Q: The site on this target, a DUF7716 domain-containing protein from Oscillospiraceae, has a tryptophan in one of its loops. How does a nanobody approach it? Both chains are numbered sequentially, without antibody numbering.

Target: MENMQITTIKDALINAPNLLWSDSLFLPDTLIWELETKAVICDPDDVESEDDEIPQIAKEMGLPLSIGIQDIQQVMDNARQQVEDCSIEQLFEAFLYYYDNDAFIEF

Starting nanobody: EVQLVESGGGLVQAGGSLRLFCAASGFTLKRAAAAWLRQAPGKRREWVALILRANSTEYADSVKDRFTISRDNAKNTVSLQMNSLKPEDTAIYFCARITPTGSILWGQGTQVTVSS

In silico complex, binder last:
Amino acid sequence: MENMQITTIKDALINAPNLLWSDSLFLPDTLIWELETKAVICDPDDVESEDDEIPQIAKEMGLPLSIGIQDIQQVMDNARQQVEDCSIEQLFEAFLYYYDNDAFIEF
Amino acid sequence: EVQLVESGGGLVQAGGSLRLFCAASGFTLKRAAAAWLRQAPGKRREWVALILRANSTEYADSVKDRFTISRDNAKNTVSLQMNSLKPEDTAIYFCARITPTGSILWGQGTQVTVSS
Repeated sequence: MENMQITTIKDALINAPNLLWSDSLFLPDTLIWELETKAVICDPDDVESEDDEIPQIAKEMGLPLSIGIQDIQQVMDNARQQVEDCSIEQLFEAFLYYYDNDAFIEF
Repeated sequence: EVQLVESGGGLVQAGGSLRLFCAASGFTLKRAAAAWLRQAPGKRREWVALILRANSTEYADSVKDRFTISRDNAKNTVSLQMNSLKPEDTAIYFCARITPTGSILWGQGTQVTVSS
């Protein structure tokens, strides 16, 4: 419980360097994601039973999808290597591209 | 290059069944939101069925309980099972992949014709 963080996609991308690499960002199963989309950061292995696939907070908030914080950190680093002073819109584009393609965007 | 290719369309009698397939190449449908839409002659393209990234499904009222959308990750396909077909279901059916930003990749469409 104490190791969970309710957040937005925007704040997760901005704060990625300060997040724990072994956590995951949990996301809603909605058609569209936006920067203000609510999400949760927590330990993906912090489940109530071995039959549970995701943490209780993620289930309670309806957040069945996830991506590892280490992956987000790598995506943000890659974007910043290509574009100095990336805007949040560029970081978001890179994040979504990675989620869809399992590959880094090329600007 | 990425693309979607529909198949399974054809001529069928009213009350019959047909299964459409949508195959993806150049990308995976495993984590994608996908949809079927249709366009009858002289009409606007209308939404038919949607499968979300965690496999929740939604249907237009006109096809609810008759059509079923499903995903096959092993074949990298999405399909539409169409039962109890009516002449009103006659249309070109399109498969679509929808990104989280709302960008849409369309297939070429497949014709379904339901005769009375």

A: The binder's CDR3 meets that tryptophan, W33, and the target's helical L96 and D100. CDR2 lies against target D29 to L31, P64 and L65, while CDR1 reaches target Y99 and D102. All structures and binding effects here come from calculation rather than experiment.

Q: What does P100->L in CDR3 do?

A: It is predicted to bind much more tightly, and becomes the reference. Leucine keeps proline's backbone hydrogen bond with target W33 and its packing on W33, L96 and D100. It also reaches target Y99, and its backbone hydrogen-bonds to D100. It probably fills this largely hydrophobic patch better, and offers a backbone NH that proline lacks.

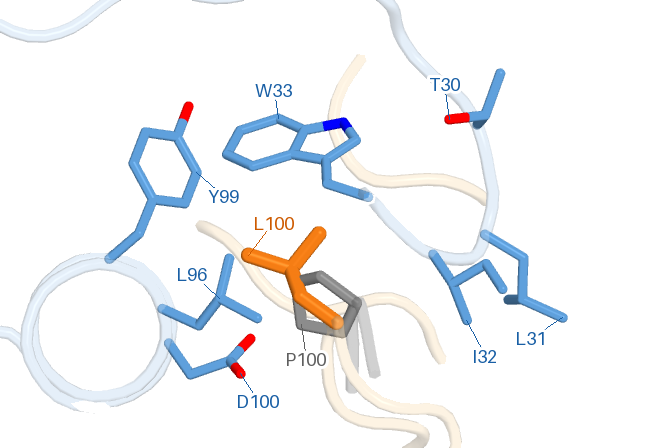
P100->L near target W33, L96, Y99 and D100, with the old side chain gray, the new one orange and target residues blue. Dashes in these pictures mark polar contacts in a single prediction; the text counts only contacts that most of the models share.

Q: And L50->W/L100->V?

A: That variant ranks far worse. In CDR2, L50 grazes target L31, whereas tryptophan finds no lasting contact. The shorter valine stops packing on target D100, and binder R31 loses its hydrogen bond to the target's Y99 backbone. Either mutation could be responsible.

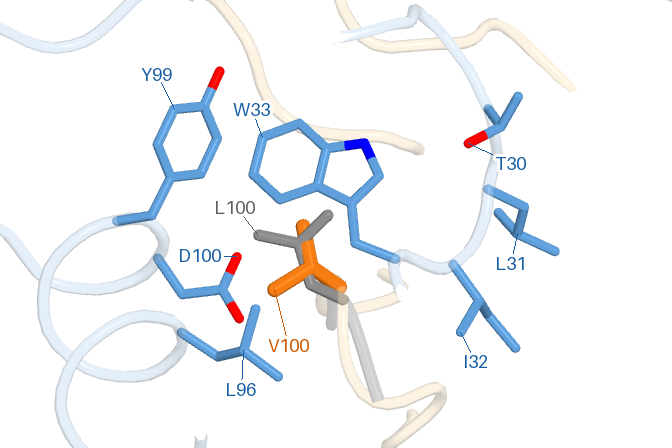
L100->V among target W33, L96, Y99 and D100.

Q: What about L100->K?

A: It is computed to be strongly unfavorable. Lysine hydrogen-bonds to the target's T30 backbone, but gives up packing on L96 and Y99 and both of leucine's backbone bonds. A charged tip seems ill suited to this patch, even with target D100 nearby.

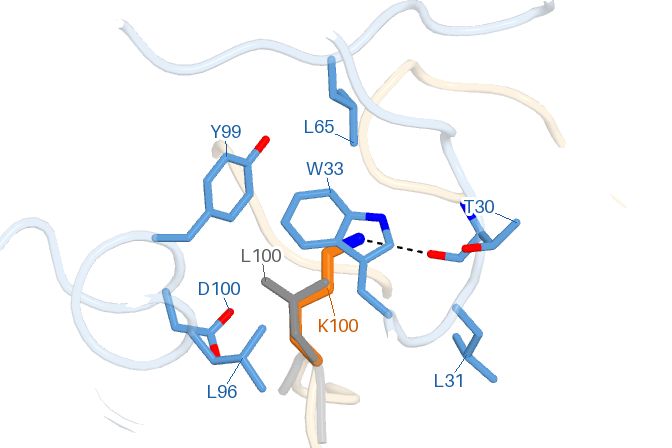
L100->K beside target T30, W33, L96 and D100.

Q: How does A33->I in CDR1 fare?

A: It ranks worse. Isoleucine packs on target L31, which alanine only brushes. Binder R53, however, loses its hydrogen bonds to the target's T30 and L31 backbone, though it gains a salt bridge with D100. The added bulk may shift CDR2.

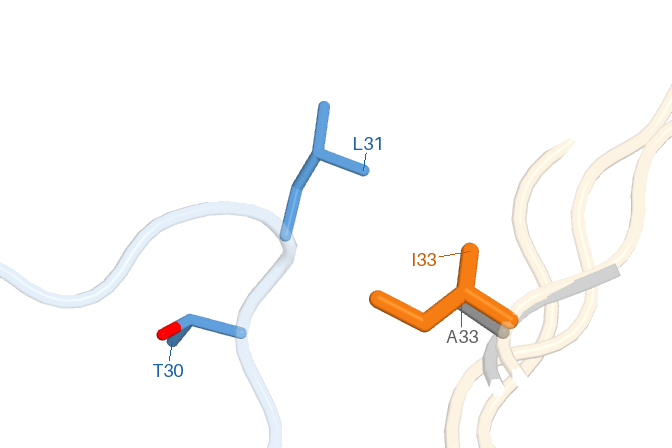
A33->I next to target T30 and L31.

Q: What happens with R31->M/L100->N?

A: Predicted binding is much weaker. In CDR1, methionine forfeits arginine's hydrogen bonds to the target's Y98 and Y99 backbone and its salt bridge with D102. Asparagine adds a hydrogen bond to target D100 but loses the W33 backbone bond and Y99 packing. This pair does not separate their effects.

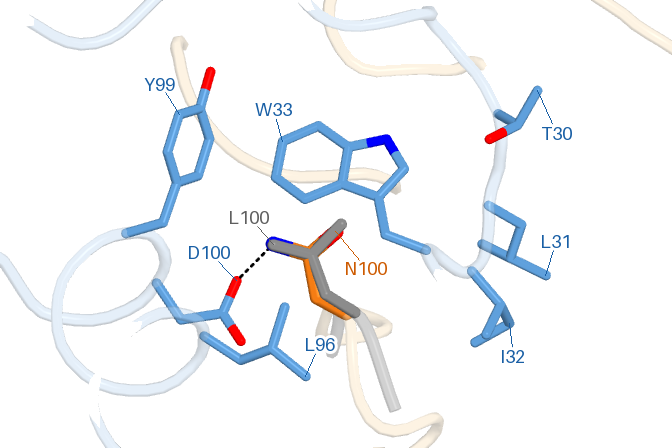
L100->N with target W33, L96, Y99 and D100.

Q: And R97->Y/L100->I, both in CDR3?

A: The pair is computed to be unfavorable. R97 lightly touches target D100 and N101, while tyrosine makes no stable contact. Isoleucine packs on the same residues as leucine but lacks the W33 backbone bond. Branching next to the backbone may be awkward here, though the lost arginine could also matter.

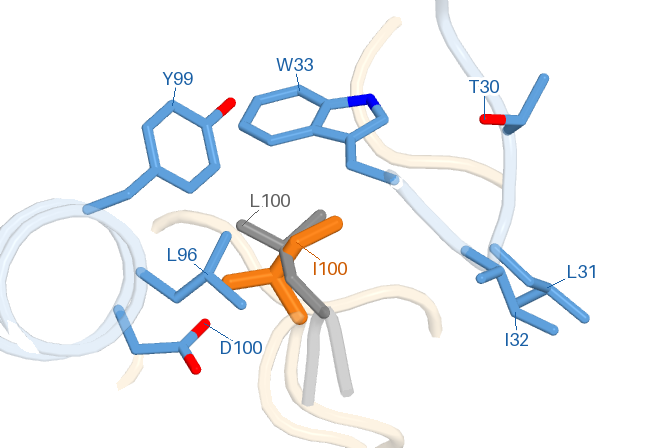
L100->I against target W33, L96, Y99 and D100.

Q: What of R53->M/T101->W?

A: This ranks far worse. In CDR2, methionine still packs on target L65 and reaches W33, but cannot make arginine's hydrogen bonds to the T30 and L31 backbone. In CDR3, tryptophan settles on target L96 and D100, while binder L100 loses its hold on D100. The new packing apparently fails to repay those losses.

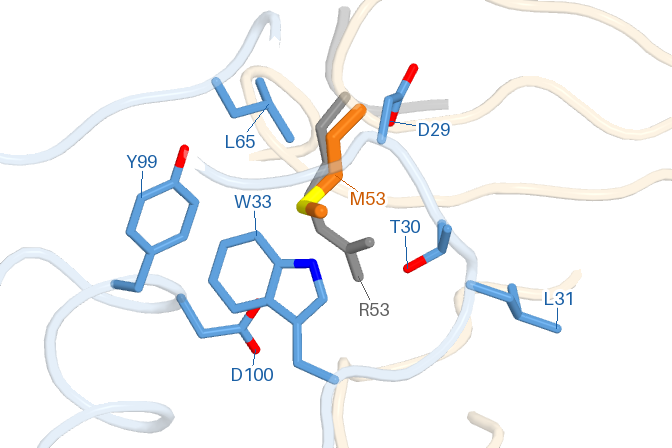
R53->M near target T30, L31, W33 and L65.

Q: What does L100->V do alone?

A: It is predicted to bind more weakly. Valine keeps both backbone bonds but no longer packs on target Y99 or D100. Binder T99 and T101 pick up contacts, yet side-chain reach at position 100 appears to count for more.

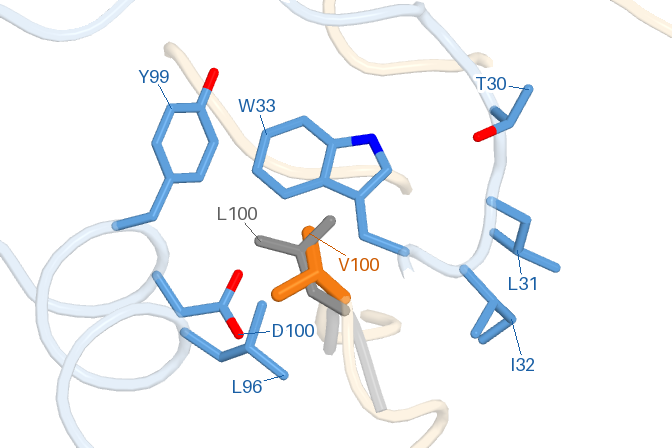
L100->V facing target W33, L96, Y99 and D100.

Q: And L100->N alone?

A: It is computed to be highly unfavorable. Again the W33 backbone bond and Y99 packing go, despite the extra hydrogen bond to target D100. Asparagine is close to leucine in shape, so its polarity is the likely problem.

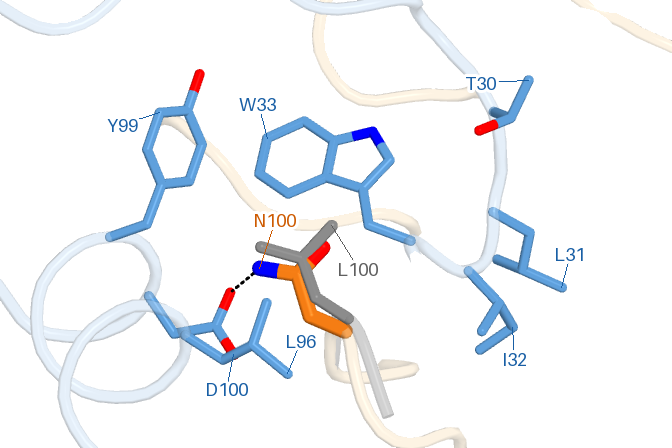
L100->N amid target W33, L96, Y99 and D100.

Q: How about L52->N/T99->I?

A: The variant ranks worse. In CDR2, leucine packs on target D29 and L31, but asparagine keeps only D29. In CDR3, isoleucine makes only glancing contact, as threonine does. Lost cover over L31 may be the cost, even though binder L50 now packs there and R97 forms a salt bridge with target D100.

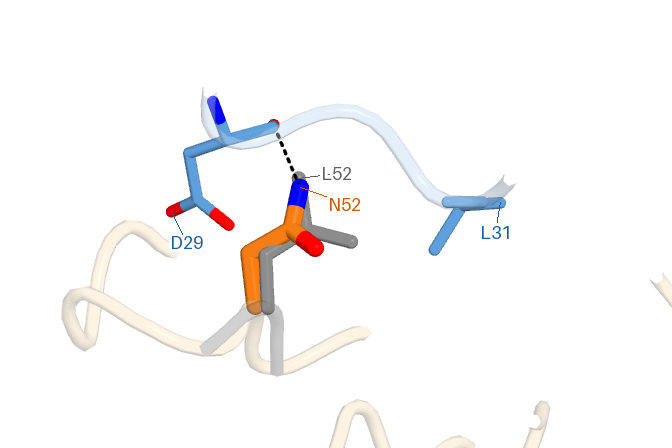
L52->N beside target D29 and L31.

Q: And L52->N/N55->K, both in CDR2?

A: Much weaker binding is predicted. Asparagine at 52 now only skims target D29 and L31, and lysine loses N55's faint contact with D29. Both variants carrying N52 suggest that a short polar side chain covers this loop poorly, but neither isolates it.

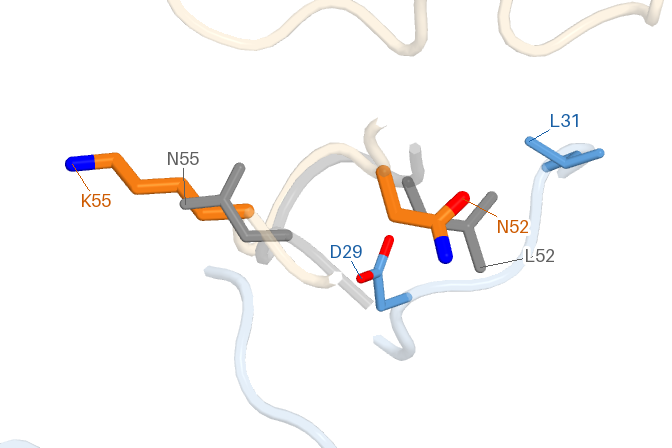
L52->N/N55->K near target D29 and L31.

Q: What does R31->L/R53->E give?

A: It ranks far worse. The complex cannot be modelled reliably, so its contacts are unknown. Both arginines hydrogen-bond to the target's backbone in the reference, and replacing them removes positive charge and adds negative charge near an acidic site, a plausible cause.

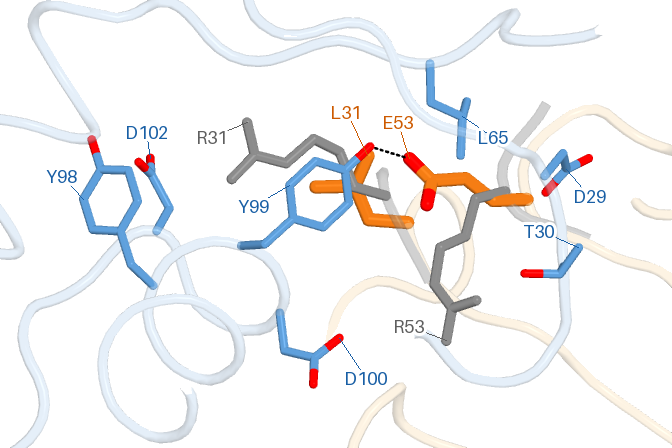
R31->L/R53->E with target D29, T30, Y99, D100 and D102.

Q: What about T28->S/L52->K?

A: This is computed to be favorable, and becomes the reference. Position 28, in CDR1, makes no lasting contact either way. Lysine packs on target D29 and L31 as leucine does, and binder L50 now packs on L31. A long chain with a positive tip may suit the acidic D29, but no salt bridge appears there and neither mutation is isolated.

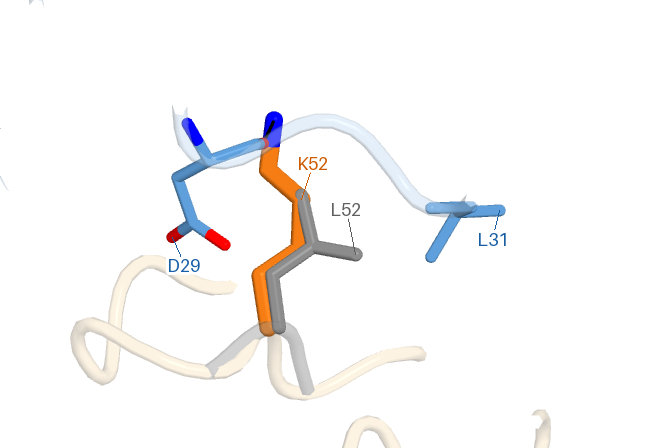
L52->K against target D29 and L31.

Q: And R31->Q/S56->V?

A: It ranks about the same, so the reference stays. Glutamine gives up arginine's hydrogen bonds to the target's Y98 and Y99 backbone and hardly meets Y99. In CDR2, valine just brushes target D29, like serine. R31's contacts seem dispensable here, unless valine compensates.

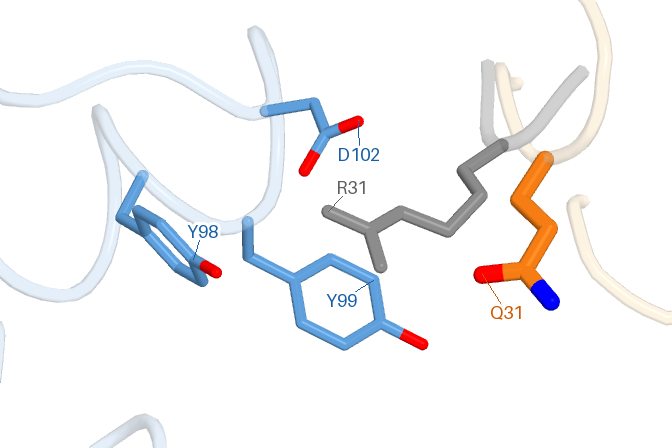
R31->Q near target Y98, Y99 and D102.

Q: How does L100->V fare on this reference?

A: It is predicted to bind far more weakly. Valine retains both backbone bonds and, this time, target Y99, but again stops packing on D100. That modest change does not fully explain so large a drop.

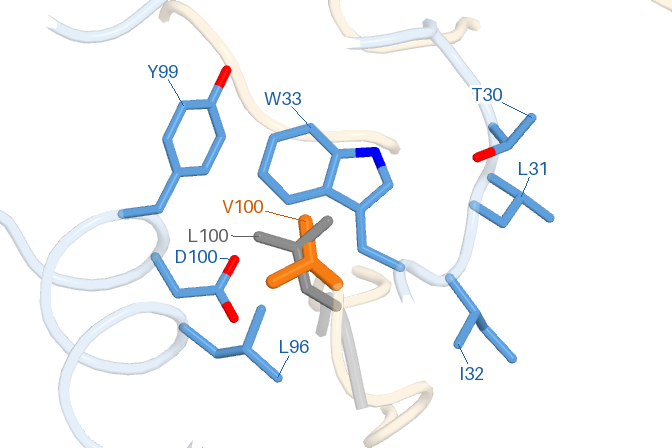
L100->V alongside target W33, L96, Y99 and D100.

Q: What of L100->P/G102->P in CDR3?

A: The pair ranks far worse. Proline at 100 loses both backbone bonds and the packing on target Y99. Proline at 102 packs on target I32, which glycine merely grazes, while binder R53 loses its bond to the L31 backbone. Two rigid residues may distort the loop.

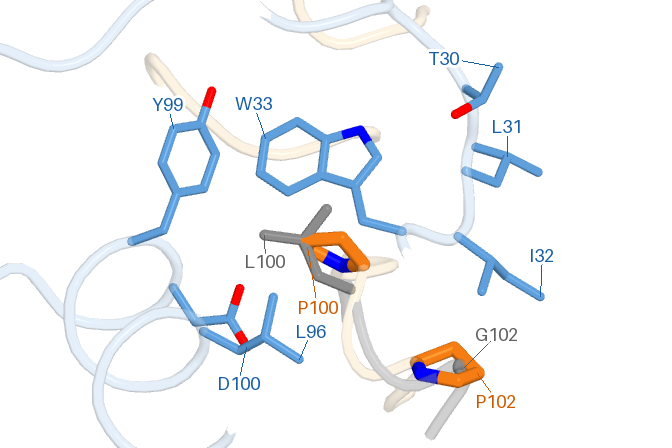
L100->P/G102->P with target I32, W33, L96, Y99 and D100.

Q: And T99->F/T101->S?

A: It is predicted to bind more tightly, and becomes the reference. Phenylalanine packs on target D100 as threonine does, and serine stays at the fringe. The main changes lie elsewhere: binder R53 and R97 both form salt bridges with D100, and R97 hydrogen-bonds to its backbone, while R31 stops packing on target Y99. The pair may reposition the arginines, but the credit cannot be divided.

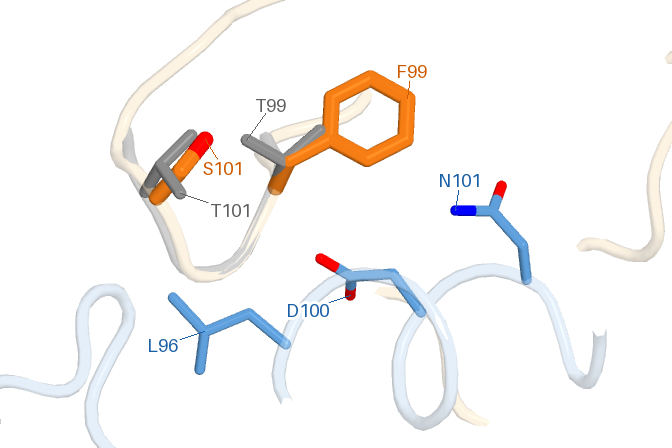
T99->F/T101->S near target L96, D100 and N101.

Q: What does F99->S/G102->L do?

A: It is computed to be very unfavorable. Serine has little contact with target D100, while leucine packs on target I32. Binder K52 no longer packs on D29, and R53's salt bridge and R97's bond to the D100 backbone disappear. Losing the ring or crowding position 102 could each unsettle these contacts.

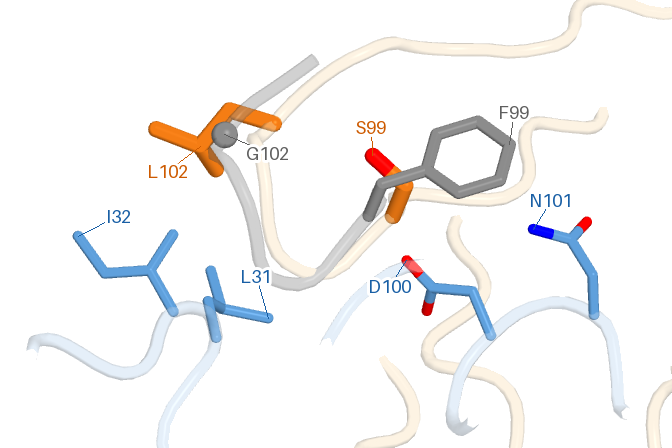
F99->S/G102->L beside target L31, I32 and D100.

Q: And G102->Y?

A: It ranks worse. Tyrosine gains packing on target I32, but both salt bridges to D100 are lost, along with binder K52's packing on D29. Glycine's small size or flexibility probably lets CDR3 sit as those contacts require.

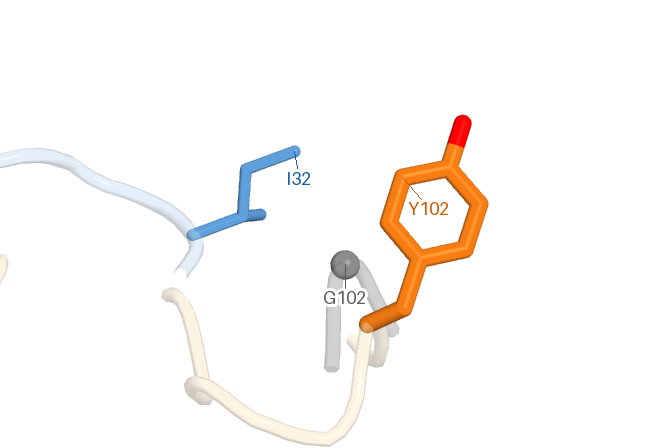
G102->Y next to target I32.

Q: Which design comes out best overall?

A: The one carrying T28->S/L52->K/T99->F/P100->L/T101->S. It ranks far better than the start, and its interface is predicted with confidence.

Final nanobody: EVQLVESGGGLVQAGGSLRLFCAASGFSLKRAAAAWLRQAPGKRREWVALIKRANSTEYADSVKDRFTISRDNAKNTVSLQMNSLKPEDTAIYFCARIFLSGSILWGQGTQVTVSS

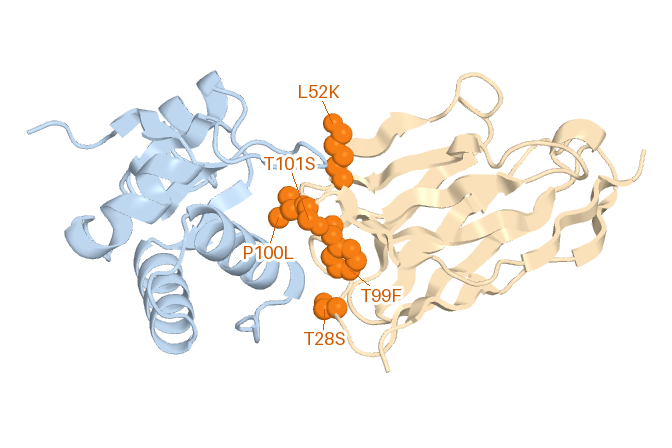
The whole final complex, target pale blue and binder pale orange, with side chains that differ from the start as orange spheres.

Q: What does this target want from a binder?

A: Above all, the predictions favor leucine at binder position 100: a hydrophobic side chain long enough to span target W33, L96, Y99 and D100, on a backbone that hydrogen-bonds to W33 and D100. They favor positive charge facing the acidic site, with binder R53 and R97 pairing with target D100 and R53 also bonding to the T30 and L31 backbone. Binder K52 and A54 cover target D29, L50 and I98 pack on target L31, and F99, introduced with S101, rests on target D100.

The predictions disfavor shorter, polar, charged or rigid residues at binder position 100, and added bulk at 33 or 102. Variants that replace R53 or put asparagine at 52 also rank worse, though always with a second mutation. New packing tends not to pay when it displaces the hydrogen bonds and salt bridges around it.